Client: How does a small protein hold on to a site that mixes exposed backbone, hydrophobic patches and charges of both signs? My target is a bacterial MaoC-like domain-containing protein, and my binder is a 67-residue minibinder.

Target: MSAEAVTGLRYVEEVSEGDALPPLTKAISTVQMMMYGAATWDFMRIHYDTDYARDKGFPQAFVDGQMLGAFLAQLVVDWAGDPGALRRLSLRYRNFAFPGDTVTCSGHVTRLLIEGDEALAECEVVAANQHGEIIAGPALAIVALAQRDK

Starting binder: PKRFKIVIMIDPASGTSTVFAYDRETGELEVFQTRDKDLDAIVRRAKALLGDPDDEDLQVVVLLAIN

Modelled complex:
């Protein structure tokens, strides 16, 4: 939620198809990756032990795909301004992210619709590293927006 | 490690849960949020997104977010 948004909610009446979401940038560290694994009970060694990863033929330990999903969820929920606004995010990661990388999450609105009493934005979202390589996505995210006349 | 993983992260401040349904073999991830309080219903929904895997191939983790 931006410092200028009193409620932080994004209203569907203020959104147009094609609108870009504010980018979300994450600097990746080994400590962050290990803490994420412990918090989610994911102890796969490949995600926190670089010597092990190198023995398996990778340059380093690499980011857990679920962690990338969490970044993309944060992108769209922060944009919508309502904790719990995410209705669905479906993605597949395509490349590895490593300690020292900067992952930038971005997206844009592809469709706006009303389903029942709910206003929804469909967004195409993607995570890319500092070299422009796609790490996760492009993916579809569906988020709920507020309505001024409800 | 089991092929399929469901993580349910409960945020008591907002009353919502963020649910991650992950297939480690394909790299496919589904994420949704819900205010449903019925954990069994949430797990059933997440399992359906993964193709209803056998329980022996599935890990379920429930976490409570702390402010």
């Amino acid at each position: 939620m931006s410092a200028e948004a009193v409620t932080g909610l994004r209203y569907v009446e203020e959104v147009s198809e094609g609108d870009a979401l504010p980018p979300l940038t994450k600097a990746i560290s080994t400590v962050q990756m290990m803490m994420y694994g412990a918090a989610t009970w994911d102890f796969m060694r490949i995600h926190y032990d670089t010597d092990y990863a190198r023995d398996k033929g990778f340059p380093q330990a690499f980011v857990d795909g679920q962690m990338l999903g969490a970044f993309l969820a944060q992108l769209v929920v922060d944009w919508a301004g309502d904790p719990g606004a995410l209705r669905r995010l479906s993605l597949r990661y395509r490349n590895f992210a490593f300690p020292g990388d900067t992952v930038t999450c971005s997206g844009h609105v592809t469709r706006l619709l009303i389903e029942g009493d709910e206003a929804l934005a469909e967004c195409e979202v993607v995570a890319a590293n500092q070299h422009g390589e796609i790490i996760a996505g492009p993916a579809l995210a569906i988020v709920a927006l507020a309505q001024r006349d409800k | 490690p089991k092929r399929f993983k469901i993580v349910i992260m409960i945020d008591p401040a907002s009353g919502t849960s963020t649910v991650f349904a992950y297939d480690r073999e394909t790299g496919e991830l589904e994420v949704f949020q819900t205010r449903d309080k019925d954990l069994d219903a949430i797990v059933r929904r997440a399992k359906a997104l993964l193709g209803d895997p056998d329980d022996e191939d599935l890990q379920v983790v429930v976490l409570l977010a702390i402010n």

Consultant: Polar groups that give up water need new partners, and nonpolar surfaces need a close fit. Here, binder strand 3 pairs with the target's backbone at L86, L89 and L91, while other binder strands cover target T40, W41, Q66 and A70. The structures are computed, and each effect reflects a prediction model's assessment of the interface, not a measurement.

Client: Call the best design so far the parent. What does F20→K, on binder strand 2, do in the first round?

Consultant: It is predicted to diminish binding. Phenylalanine rests against target Q66 and A70, whereas lysine only grazes those two and Y36. This helical surface probably suits a ring better than a flexible, charged chain. F20 stays.

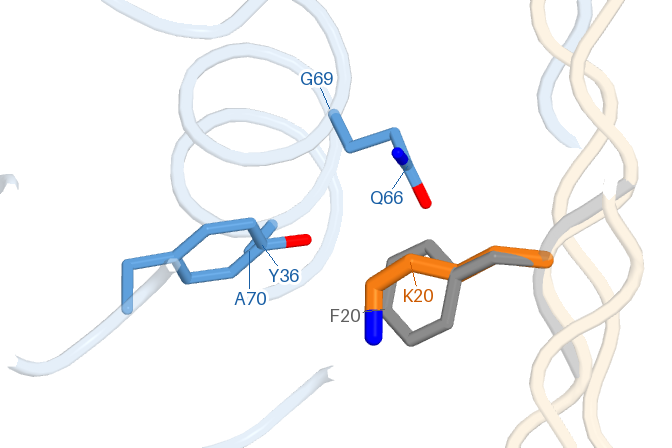
F20→K beside target Y36, Q66, G69 and A70, with the old side chain gray, the new one orange and target residues blue. Here and below, any dashes link polar atoms that lie close in one sampled model; the text follows the consensus of the predictions, so the two can differ.

Client: What about Q33→S, on strand 3?

Consultant: The modelled interface improves greatly. Glutamine hydrogen-bonds to the backbone of target G84, A85 and L86. Serine keeps those bonds and adds one to P83, though it packs less on L86. Binder T16 also gains contact with target P83, and binder R45 bonds to the backbone of target R87. A shorter side chain may let this target loop settle closer. S33 enters the parent.

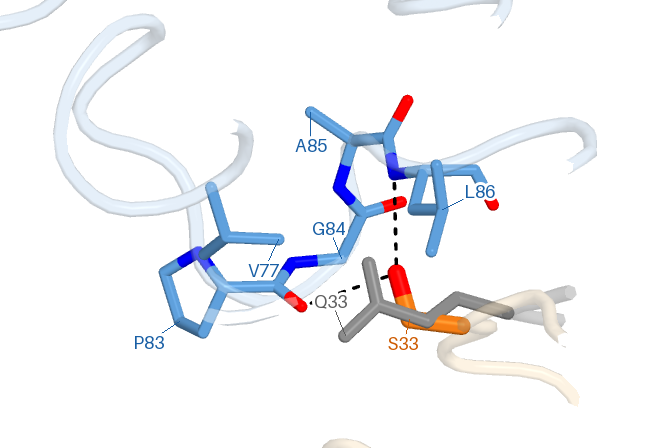
Q33→S with target V77, P83, G84, A85 and L86.

Client: And S33→N together with R35→S, in the following loop?

Consultant: That pair is predicted to bind far worse. Asparagine lacks serine's bonds to target P83 and G84, and the salt bridge from binder R35 to target D82 disappears. Binder S14 and T16 lose contact with that loop too. This round alone cannot divide the cost between the edits, and neither is kept.

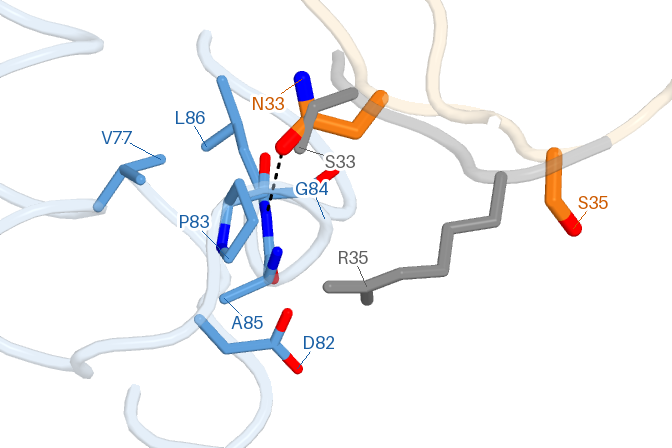
S33→N and R35→S with target V77 and D82 through L86.

Client: How does R45→D, in the binder's helix, fare?

Consultant: The modelled interface deteriorates sharply. Arginine bonds to the backbone of target R87, while aspartate finds no lasting partner, and binder S33 loses its bonds to target P83 and A85. The missing arginine bond need not be the cause: aspartate also reverses the charge and tends to weaken helices. R45 stays.

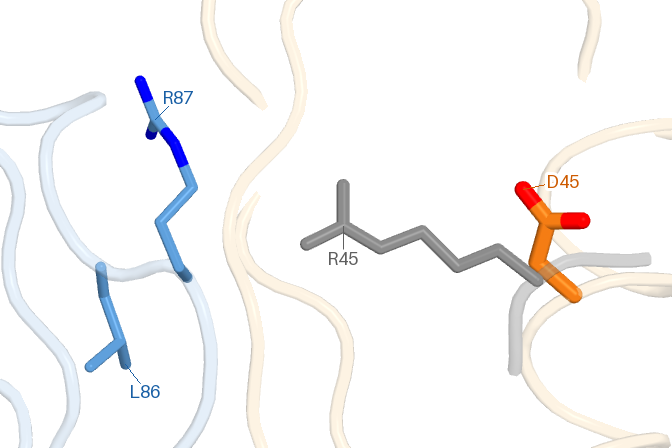
R45→D near target L86 and R87.

Client: What happens with T16→V, on strand 2?

Consultant: It is predicted to boost binding, and is carried forward. Both residues lie against target P83 and G84. Valine has nearly threonine's shape, with a methyl replacing the hydroxyl, so it plausibly makes a better neighbor for the nonpolar proline ring.

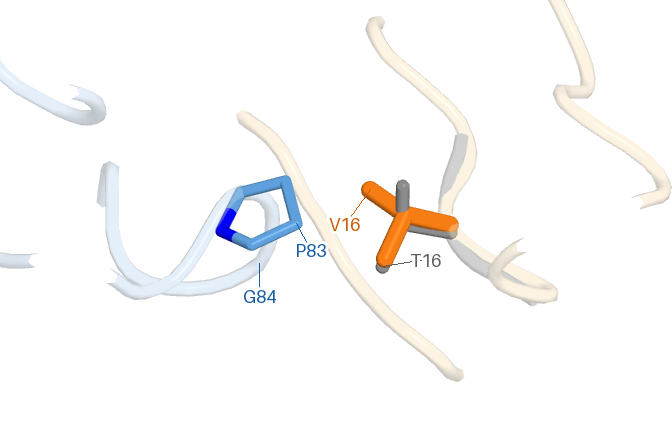
T16→V against target P83 and G84.

Client: With valine in place, what does S33→Q do?

Consultant: The design is predicted to bind worse. Glutamine regains packing on target L86 but gives up the bond to P83, and binder L49 leaves target R88. This agrees in direction with the earlier comparison, and the parent keeps serine.

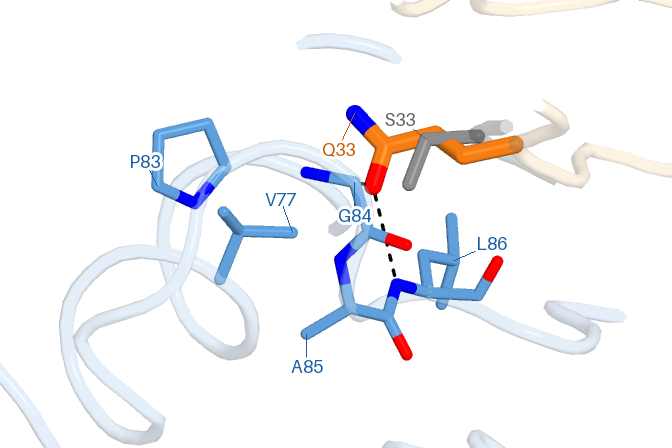
S33→Q with target V77 and P83 through L86.

Client: And R35→S by itself?

Consultant: It is predicted to diminish binding greatly. Serine makes no stable contact in place of the salt bridge to target D82, and binder S33 loses its bond to target P83. I infer that arginine's reach helps secure this loop, and that its removal could account for much of the earlier pair's loss. R35 remains.

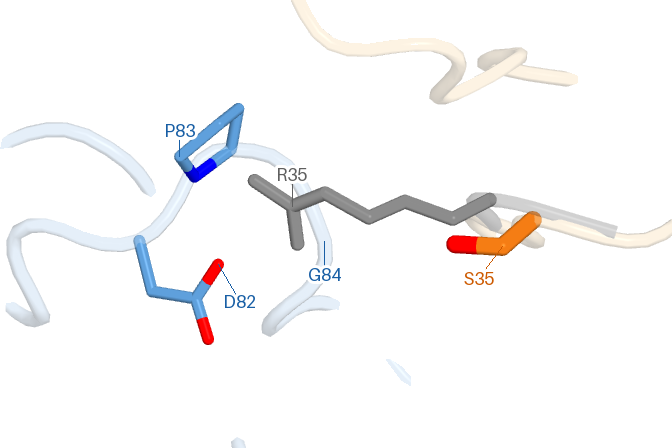
R35→S near target D82, P83 and G84.

Client: Back on strand 2, what about F20→E?

Consultant: The modelled interface deteriorates. Glutamate hydrogen-bonds to target Y36, Q66 and the A70 backbone, but keeps the ring's packing only on Q66. Those bonds may not repay the cost of stripping water from a charge. Phenylalanine outranks replacements of either sign and stays.

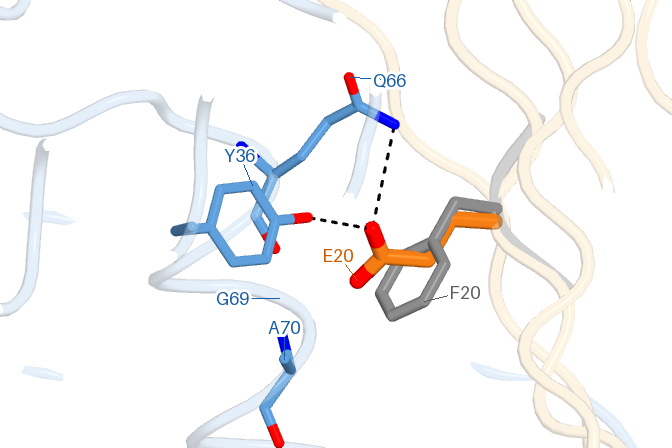
F20→E with target Y36, Q66, G69 and A70.

Client: On the same strand, what does V16→I do?

Consultant: That variant is predicted to bind far worse. Isoleucine touches target P83 and G84 just as valine does, but binder S33 loses its bond to P83 and binder L49 leaves target R88. The extra carbon may crowd a tight spot. Taken with the threonine comparison, this suggests that the position suits a side chain that is both nonpolar and compact. Valine stays.

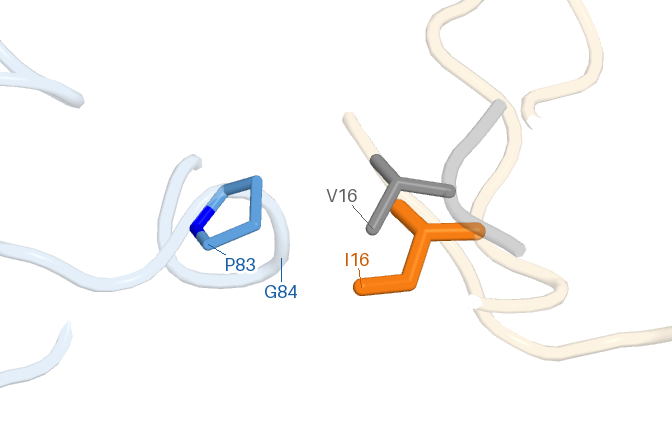
V16→I against target P83 and G84.

Client: Suppose Y22→E on strand 2 comes with E28→W on strand 3?

Consultant: Together they are predicted to boost binding, and both join the parent. Tyrosine only brushes target Y93; glutamate lies against it and hydrogen-bonds to both Y93 and Q66, despite the nearby negative charge of target D64. Tryptophan rests on target R92, as its predecessor does. Binder G27 gains a backbone bond with target Y93, and binder R24 a salt bridge with target D42. This round credits neither edit alone.

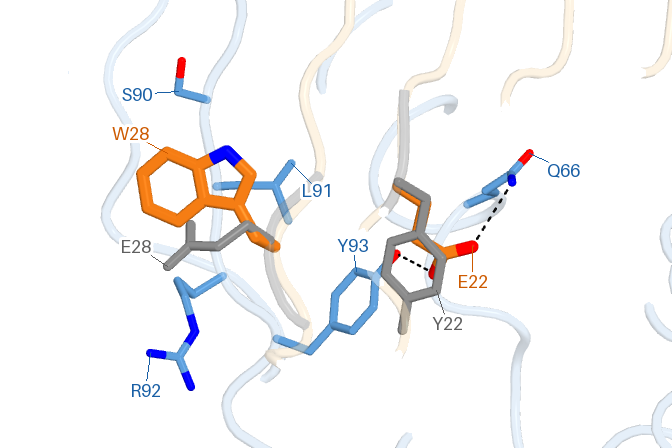
Y22→E and E28→W with target Q66 and S90 through Y93.

Client: How about R24→Y, in a binder loop, with S33→E?

Consultant: Predicted binding is about the same, so neither is adopted. Tyrosine loses arginine's bridge to target D42 and scarcely reaches M44. Glutamate bonds to the backbone of target G84, A85 and L86, missing P83. Binder K5 and R35 lose their salt bridges too, although R35 gains a bond to the target's P83 backbone. The contacts do not explain why this costs so little.

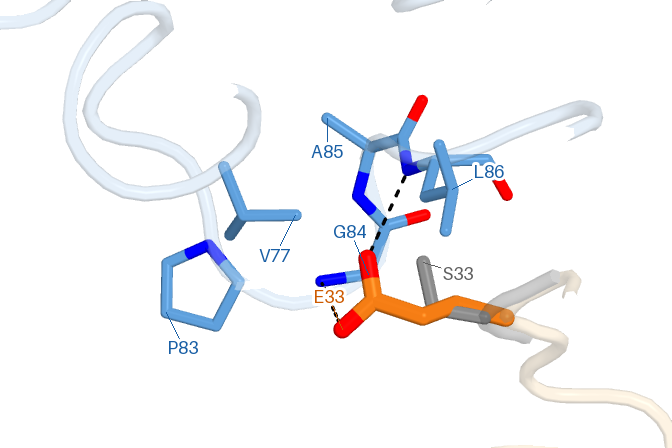
S33→E with target V77 and P83 through L86.

Client: What does G27→E, on strand 3, do?

Consultant: The modelled interface holds steady. Glutamate adds packing on target Y93, but the backbone bond to Y93 forms with either residue and needs no side chain. Glycine stays.

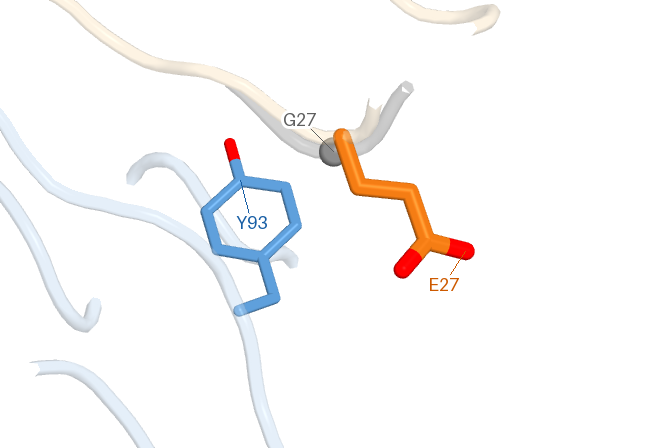
G27→E beside target Y93.

Client: And R45→W, in the helix?

Consultant: Predicted binding hardly changes, and R45 remains. Tryptophan loses the bond to target R87, and binder S33 its bond to target P83. Both bonds look dispensable here, suggesting that the earlier penalty comes from aspartate itself.

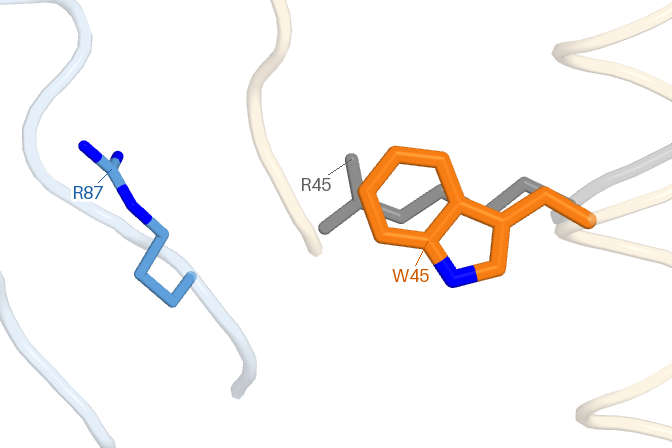
R45→W near target R87.

Client: What if W28→E restores the starting residue?

Consultant: It is predicted to bind about equally. Either side chain lies on target R92. Since tryptophan can go at no clear cost, Y22→E is the likely source of the earlier pair's gain. The parent keeps W28.

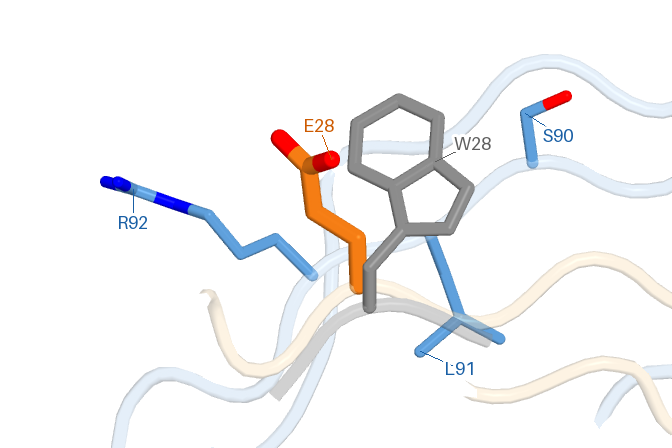
W28→E with target S90, L91 and R92.

Client: How about P1→I at the binder's tip, with Q59→I on strand 4?

Consultant: The modelled interface is essentially unchanged. Either residue at position 1 only skims target M44, and I59 loses a faint contact with target W41. Both positions seem peripheral to the interface, and neither edit is kept.

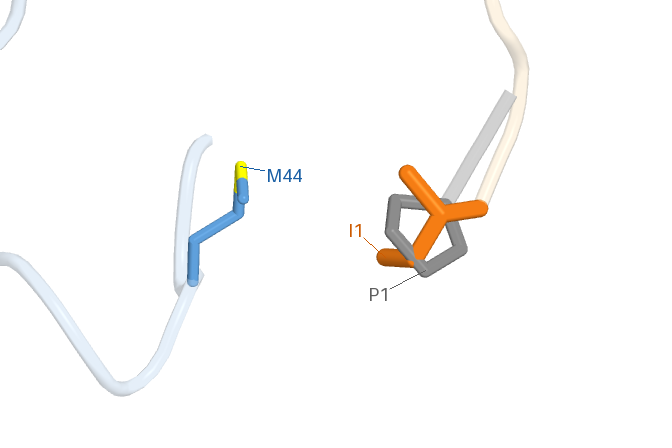
P1→I near target M44.

Client: And V61→H, also on strand 4?

Consultant: No real shift in binding is predicted. Both residues lean on target W41, which seems to accept either shape. V61 stays.

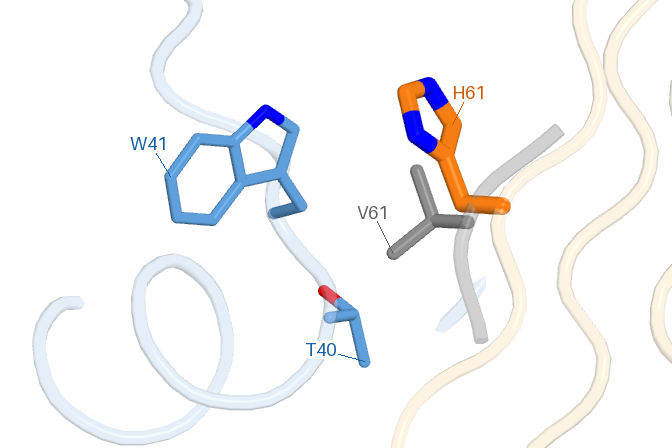
V61→H with target T40 and W41.

Client: What about V7→T, on strand 1?

Consultant: Predicted binding stays level. Threonine trades packing on target T40 and Q66 for a hydrogen bond to Q66, perhaps an even exchange. V7 remains.

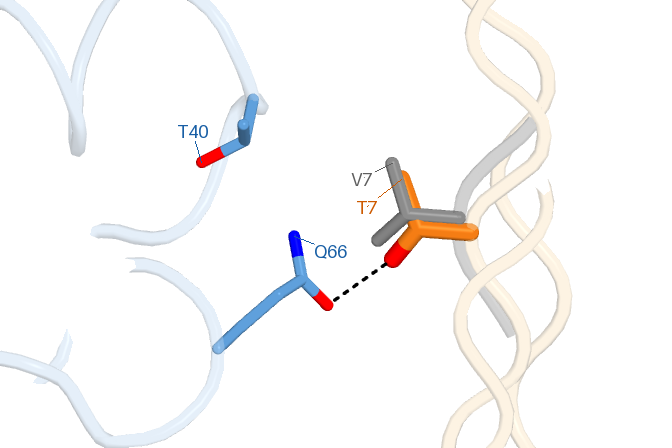
V7→T with target T40 and Q66.

Client: And L49→A, in the helix?

Consultant: The modelled interface is much the same. Alanine loses leucine's contact with target R88, which apparently contributes little. Leucine stays.

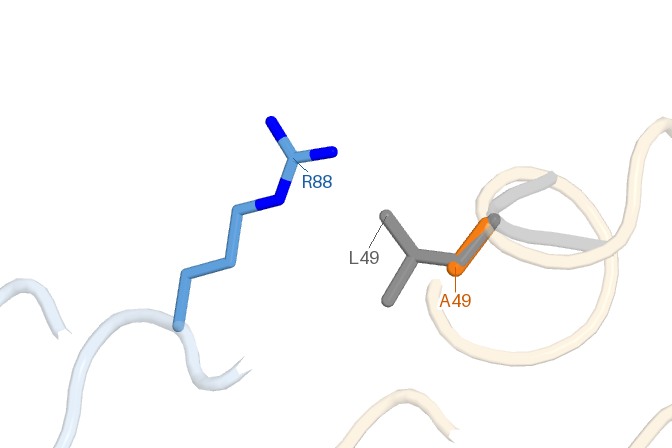
L49→A near target R88.

Client: Which design is best overall?

Consultant: The one carrying T16→V, Y22→E, E28→W and Q33→S, predicted to bind far better than the start: PKRFKIVIMIDPASGVSTVFAEDRETGWLEVFSTRDKDLDAIVRRAKALLGDPDDEDLQVVVLLAIN

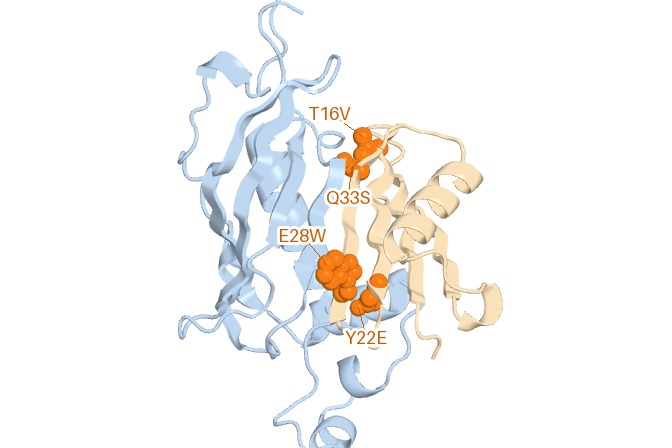
The final complex, with the target pale blue, the binder pale orange and side chains that differ from the start as orange spheres.

Client: So what does this target want?

Consultant: The predictions favor a binder strand paired with the target's backbone from L86 to Y93, and a close fit at the target's D82 to L86 loop. On the binder, that means a compact, nonpolar valine at 16 against target P83, serine over glutamine at 33 to bond with the loop's backbone, and a long arginine at 35 to reach target D82 or P83. They also favor phenylalanine at 20 over target Q66 and A70 and, probably, glutamate at 22 to hydrogen-bond with target Q66 and Y93. They disfavor charge at 20, isoleucine at 16, serine at 35 and aspartate at 45. Binder positions 1, 7, 27, 28, 49, 59 and 61 tolerate the replacements tried.